The target was adenine phosphoribosyltransferase from Kluyveromyces lactis, a purine salvage enzyme. The site addressed by the 92-residue helical minibinder spanned loops, strands and helices and combined polar and hydrophobic surfaces.

Target sequence: MSITEYATELKGALRQYPNFPQEGILFEDFLPIFRDPQLFKKLIESFKLHLQEKFTGKKIDYVIGLEARGFLFGPALALALDAGFVPVRKQGKLAGEVVHAVYAKEYGEDVFEIQADSIPEHSNVVIVDDIIATGGSAKAAGDLALQLNANILEFCFVMELDFLKGTQKLQAPSFTLLSGQEEALSK

Starting binder sequence: SLVDELEATRNEVKALADIAHGDGDEDAKREATEKMLKALERAAELLRKIDEKAYNEFQRKLRAINYYGPGPELIDAALKFIRLFIERKRNQ

Predicted structure:
């Protein structure tokens, strides 16, 4: 089975609510994927197949997931890859020694943390989240991984808002499983 | 002027976003979020009166906010868009 066939089936499971909450909006809800164990398995298998094909001969040591929606599928992907899972959280949520990365915004800052001892130097890692928008949070996670001297193989997302150009600032290549969803948002 | 009204509306959104995404009381965050979304709608109406192309581009950001929620990244993108638009208009 191909990644393209899985992506088509997963797109078919999205719930679409035209004109919600207002006229001209197409609301897409992908939470139903997680409620159906067969769809959830196909989501995980899609990322696994992509990563194994692209990085043939490399061990993926850790999956790094961003709080909070990267936690929805990151641990399951880590298990499927026989890899560890390491969370990135907002400041003050992790115990022990941490390293920090700051993302400055128009109206403040976000501070993200990873445990300083979570990833050995030169480990091969994949960074995951459900959606990339501006890329600020994903870049901050990449900054944390680089502070630990990890080797970032790829960023993986379920969906992308490509009109925001968020992947351009990332420290490694990116892969988005359900690309092309942005056409409804662009209208 | 409509640009001055847009700037005032952007400043309102910025202040409300700081509350909505801050560490304060949950009721205050919920109230700030509701007010912030209404202010973003007013910003869209002002943009429509000034420049229809800018309005259409801004509507894409509002649709993303409606779909994914008014989280920090999407609100930041909306605020940045308005700031850059105002700067462009005032430098013409």

In the starting model, binder helices 1 and 4 met the target loop bearing Glu106 and Tyr107. Helix 4 also reached the target's Thr134–Ser137 segment, while helix 3 lay against target Glu28, Ile131, Leu161 and Phe163. All structures and binding effects were computed, and none was tested experimentally. Each variant was compared with the parent sequence, meaning the best design up to that point.

## Variant 1: position 77

The swap p.Ala77Leu was predicted to worsen binding. Binder Ala77, on helix 4, had only grazed target Thr134 and Leu164. The variant could not be placed reliably on the target, so its contacts were unknown, although a larger side chain may have lacked room there.

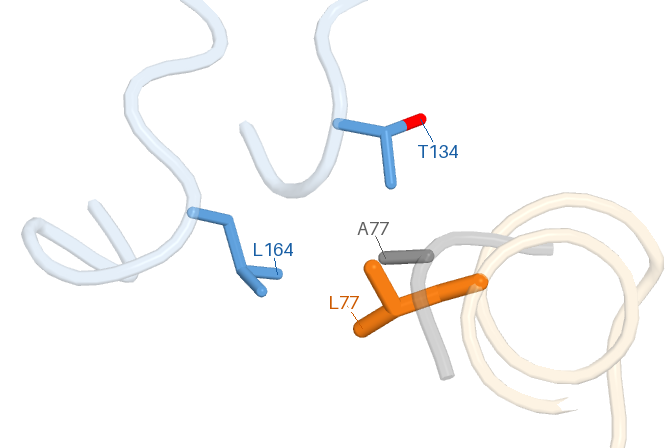
The p.Ala77Leu swap beside target Thr134 and Leu164, with the old side chain gray, the new one orange and target residues blue. Here and below, any dashes link polar atoms that lie close in one sampled model; some don't hold up in repeat predictions, and the text doesn't count them.

## Variant 2: position 76

The binder received p.Asp76Asn, and the computed outcome was a large decline in binding. Binder Asp76 had hydrogen-bonded to target Tyr103 and the Glu106 backbone while resting against Lys105. No dependable complex emerged with asparagine. Because the two side chains are similar in size, the result suggested a need for the carboxylate's charge or its paired hydrogen-bond acceptors.

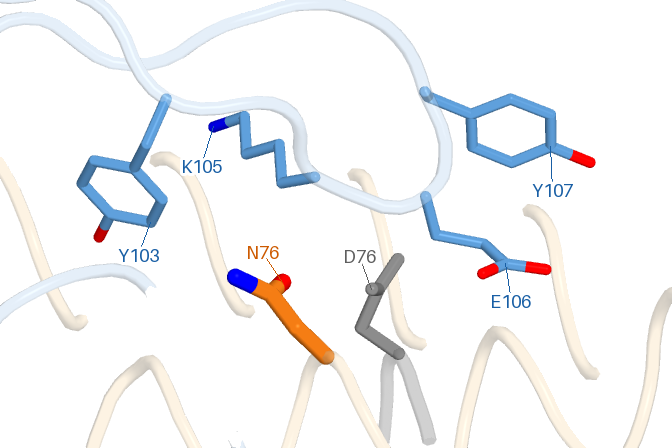
The p.Asp76Asn swap with target Tyr103, Lys105, Glu106 and Tyr107.

## Variant 3: positions 63 and 77

The p.Arg63Leu + p.Ala77Lys variant was expected to bind far more weakly than the parent sequence. Binder Arg63, on helix 3, had donated hydrogen bonds to the backbone of target Leu185, Ser186 and Lys187, which a leucine side chain cannot do. Lysine also added bulk at binder position 77. The variant's placement was uncertain, and either swap could have been responsible.

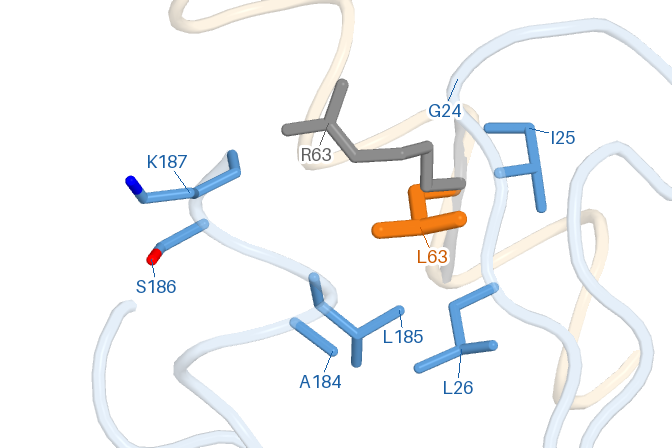
The p.Arg63Leu swap, overlaid on the earlier pose, near target Leu185, Ser186 and Lys187.

## Variant 4: positions 18 and 72

Modeling flagged p.Asp18Arg + p.Pro72Met for an affinity gain. On binder helix 1, Asp18 had scarcely reached target Tyr107, whereas Arg18 lay against it and hydrogen-bonded to its backbone. On helix 4, Met72 contacted target Lys90, Lys105 and Asp110, where proline had touched Lys105 and made a backbone hydrogen bond to Tyr107. Binder Glu73 also gained contacts with target Tyr103 and Gly135. The swaps' contributions were not separated, and both were carried forward.

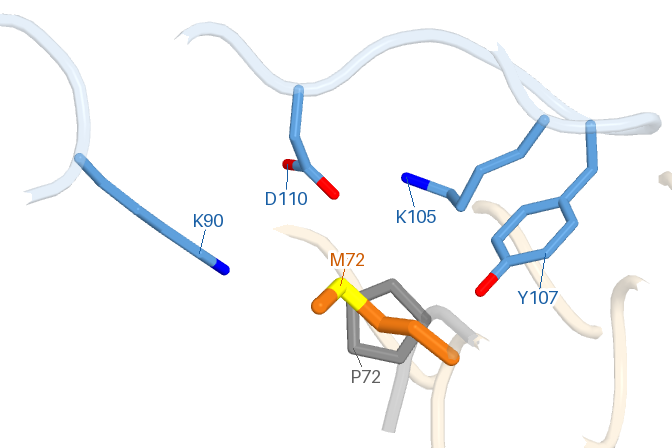
The p.Pro72Met swap among target Lys90, Lys105, Tyr107 and Asp110.

## Variant 5: positions 18 and 68

The pair p.Arg18Ala + p.Tyr68Gln was predicted to worsen binding sharply. Binder Ala18 lost arginine's hold on target Tyr107. On helix 3, Gln68 gave up tyrosine's packing against target Ile131 and Leu161 and only brushed Arg69, and the binder shifted. A smaller polar side chain probably suited that hydrophobic patch poorly, but both losses may have mattered.

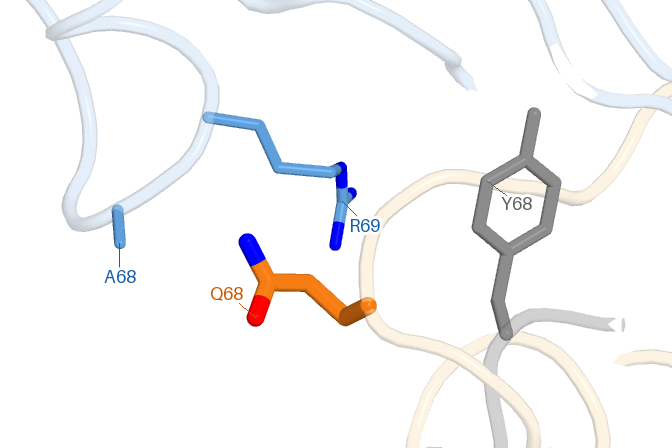
The p.Tyr68Gln swap near target Ala68 and Arg69, with the old binder overlaid on the new pose.

## Variant 6: positions 37 and 67

With p.Leu37Lys + p.Tyr67Trp, the computed outcome was a decline in binding. Binder position 37, on helix 2, made no consistent target contact in either form. On helix 3, Trp67 kept tyrosine's contacts with target Leu26 and Leu185 but lost the packing and hydrogen bond with Glu28. That loss was a plausible cause, though Lys37 might also have disturbed the binder's fold.

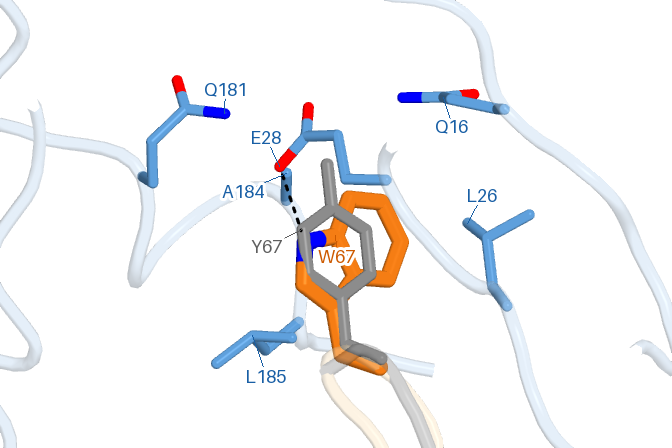
The p.Tyr67Trp swap with target Leu26, Glu28 and Leu185.

## Variant 7: positions 67 and 72

The p.Tyr67Leu + p.Met72Phe variant was expected to bind on par with the parent sequence, which was retained. Binder Leu67 lay against target Phe27, Glu28 and Leu185, with a main-chain hydrogen bond to Glu28. Binder Phe72 exchanged target Lys105 and Asp110 for Tyr103, Phe112 and Ser137, while neighboring Glu73 lost its bond to target Gly136. Gains and losses may have canceled.

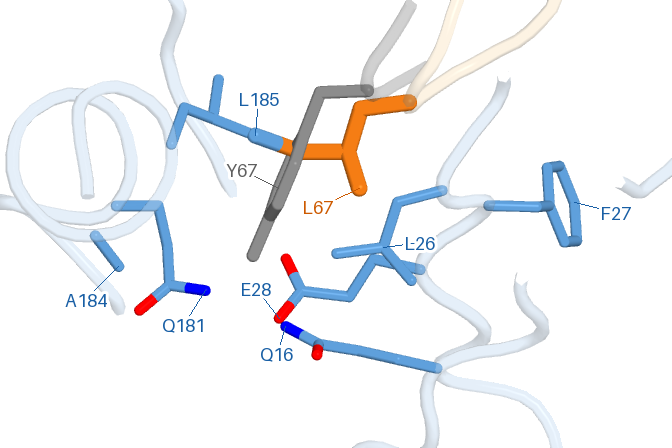
The p.Tyr67Leu swap beside target Leu26, Phe27, Glu28 and Leu185.

## Variant 8: positions 61 and 67

For p.Lys61Tyr + p.Tyr67Gln, modeling indicated an affinity gain. On binder helix 3, Lys61 had touched target Leu164, and Tyr61 covered Phe163 as well, as might be expected of an aromatic ring on a hydrophobic surface. Binder Gln67 lost contact with target Leu26 but preserved a hydrogen bond to Glu28 and contact with Leu185. Neither swap was tested alone, and both entered the parent sequence.

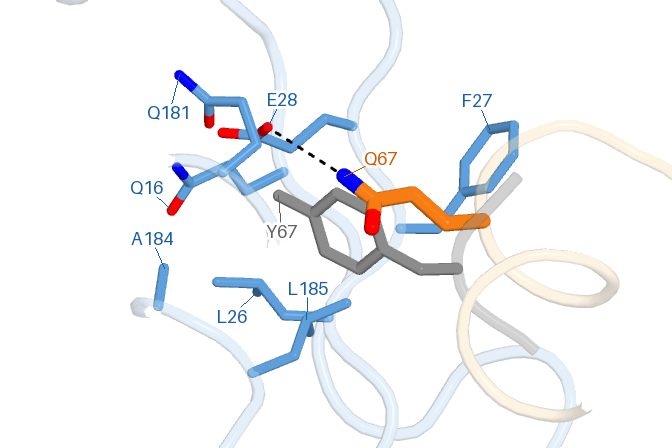
The p.Tyr67Gln swap near target Leu26, Glu28 and Leu185.

## Variant 9: position 34

The swap p.Glu34Lys was predicted to leave binding essentially unchanged and was not kept. On binder helix 2, Glu34 had no persistent target contact, and lysine only skimmed target Gln22. The position was probably too peripheral for charge reversal to matter.

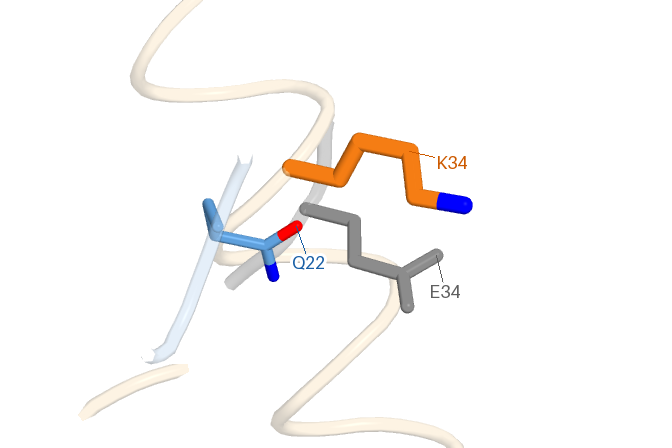
The p.Glu34Lys swap with target Gln22.

## Variant 10: positions 21 and 83

The binder received p.His21Trp + p.Arg83Asn, and computed binding declined steeply. On helix 1, Trp21 still rested against target Tyr107 but lacked histidine's hydrogen bond to it. On helix 4, Asn83 replaced a salt bridge to target Glu106 with a hydrogen bond, and binder Arg10 lost its own bridge to that glutamate. Weaker polar anchoring of this loop probably accounted for the combined effect.

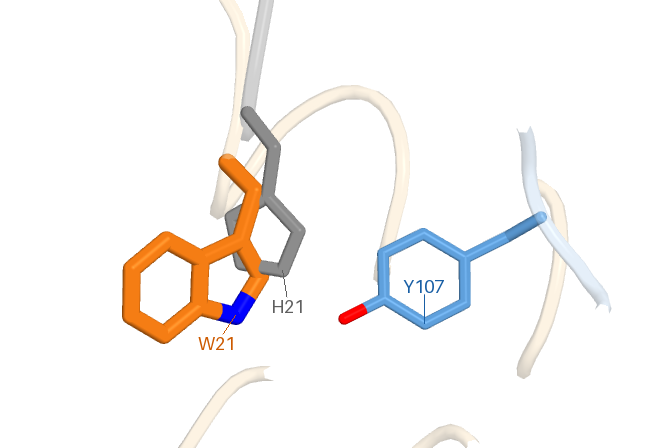
The p.His21Trp swap beside target Tyr107.

## Variant 11: positions 14 and 73

The p.Lys14Gly + p.Glu73Arg variant was expected to bind much more weakly than the parent sequence. Binder Glu73 had hydrogen-bonded along the target's Thr134–Ser137 backbone and to the Thr134 and Ser137 side chains, an arrangement well suited to an anion. Arg73 instead formed a salt bridge with target Asp129 and approached the like-charged Arg69. Binder Gly14 lost most of lysine's contact with target Tyr107 and may also have loosened helix 1.

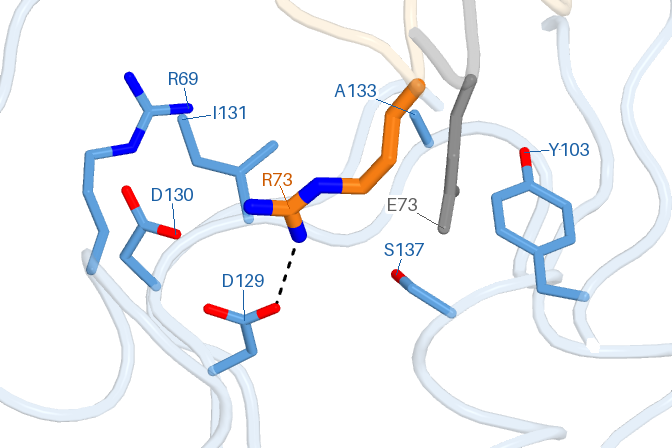
The p.Glu73Arg swap among target Arg69, Tyr103, Asp129 and Ser137.

## Variant 12: position 60

Modeling marked p.Arg60Ile as roughly neutral for affinity, and the parent sequence stood. On binder helix 3, isoleucine maintained arginine's packing against target Phe163 but gave up its salt bridge to Glu182. The bridge therefore appeared dispensable when the nonpolar contact remained.

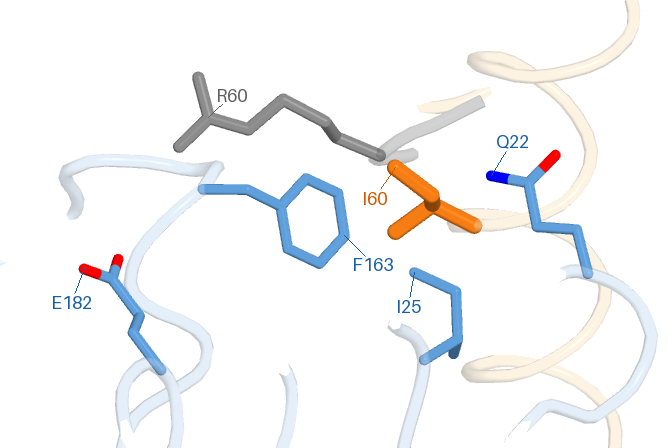
The p.Arg60Ile swap with target Phe163 and Glu182.

## Variant 13: positions 73 and 74

The pair p.Glu73Ser + p.Leu74Tyr was predicted to worsen binding. Neither new helix 4 residue held a stable target contact, so glutamate's bonds to target Thr134–Ser137 and leucine's packing against Leu161 both disappeared. The binder shifted, bringing its Tyr61 to target Leu161 and Asp162, which apparently did not compensate. Serine was probably too short to replace glutamate, though Tyr74 may have contributed.

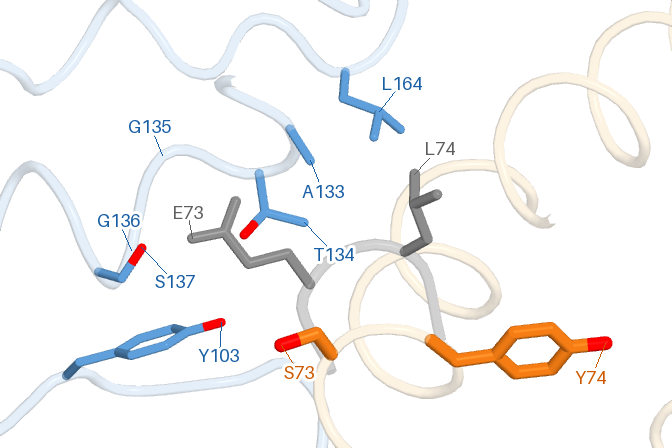
The p.Glu73Ser + p.Leu74Tyr swaps near target Tyr103, Ala133–Ser137 and Leu164.

## Variant 14: position 66

After p.Asn66Asp, computed binding was about the same, and the swap was not adopted. Binder Asn66, on helix 3, had leaned on target Ile25, whereas aspartate found no lasting partner. That contact seemed to contribute little.

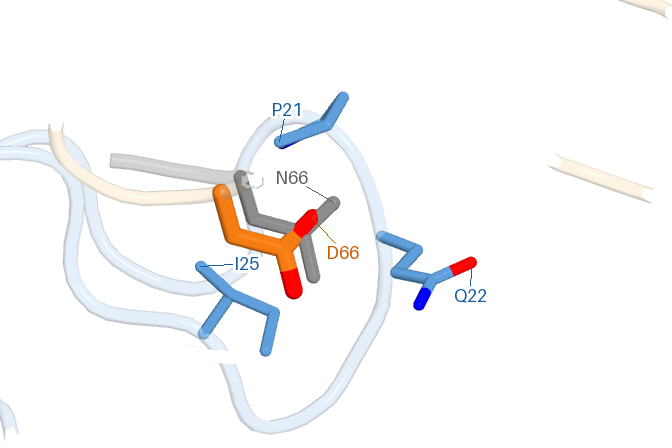
The p.Asn66Asp swap beside target Pro21, Gln22 and Ile25.

## Variant 15: position 72

The p.Met72Pro variant was expected to bind more strongly than the parent sequence and replaced it. Binder Met72 had rested against target Tyr103 and Lys105, while the restored proline touched these and nearby residues only lightly. Binder Gln67 gained packing against target Glu28, but the contacts did not readily explain the improvement. Proline may have stabilized the start of helix 4. The result also hinted that Arg18 had driven the gain in variant 4, although the backgrounds differed.

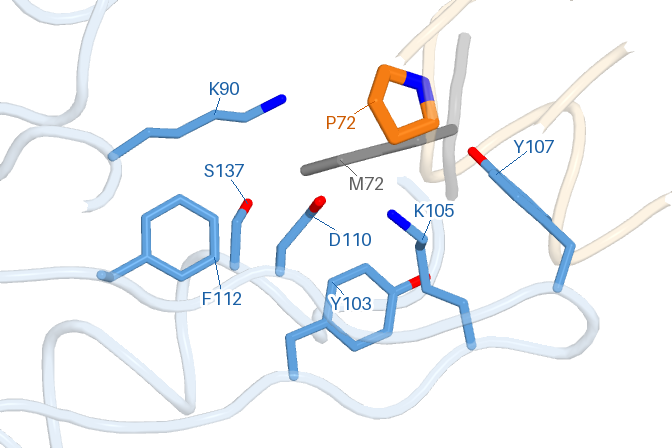
The p.Met72Pro swap among target Lys90, Tyr103, Lys105, Tyr107 and Asp110.

## Final design and target preferences

The best design overall carried p.Asp18Arg + p.Lys61Tyr + p.Tyr67Gln and was predicted to bind far better than the starting binder.

Final binder sequence: SLVDELEATRNEVKALARIAHGDGDEDAKREATEKMLKALERAAELLRKIDEKAYNEFQRYLRAINQYGPGPELIDAALKFIRLFIERKRNQ

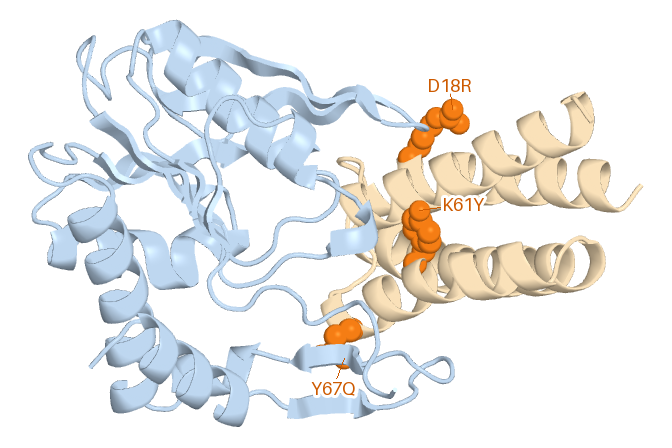
The final complex, with the target pale blue, the binder pale orange and side chains that differ from the start as orange spheres.

The predictions favored two carboxylates on binder helix 4: Asp76 beside target Tyr103 and Lys105, and Glu73 against Thr134–Ser137. The evidence was most direct for Asp76, which was swapped alone. Around the target's Glu106–Tyr107 loop, the favored binder paired Arg10 and Arg83 with the glutamate and surrounded the tyrosine with Lys14, Arg18, a hydrogen-bonding His21 and nonpolar Ile75 and Leu79.

The target patch of Ile131, Leu161, Phe163 and Leu164 was best matched by aromatic or aliphatic binder side chains, notably Tyr61, Tyr68 and Leu74. The models also favored proline over methionine at binder position 72, a small residue at 77, and a residue at 67 that stayed in contact with target Glu28. Binder positions 34, 60 and 66 tolerated the swaps tried. The predictions argued against removing either carboxylate, enlarging Ala77, making position 68 small and polar, or giving up the polar bonds to target Glu106 and Tyr107, although several of these preferences rested on paired swaps.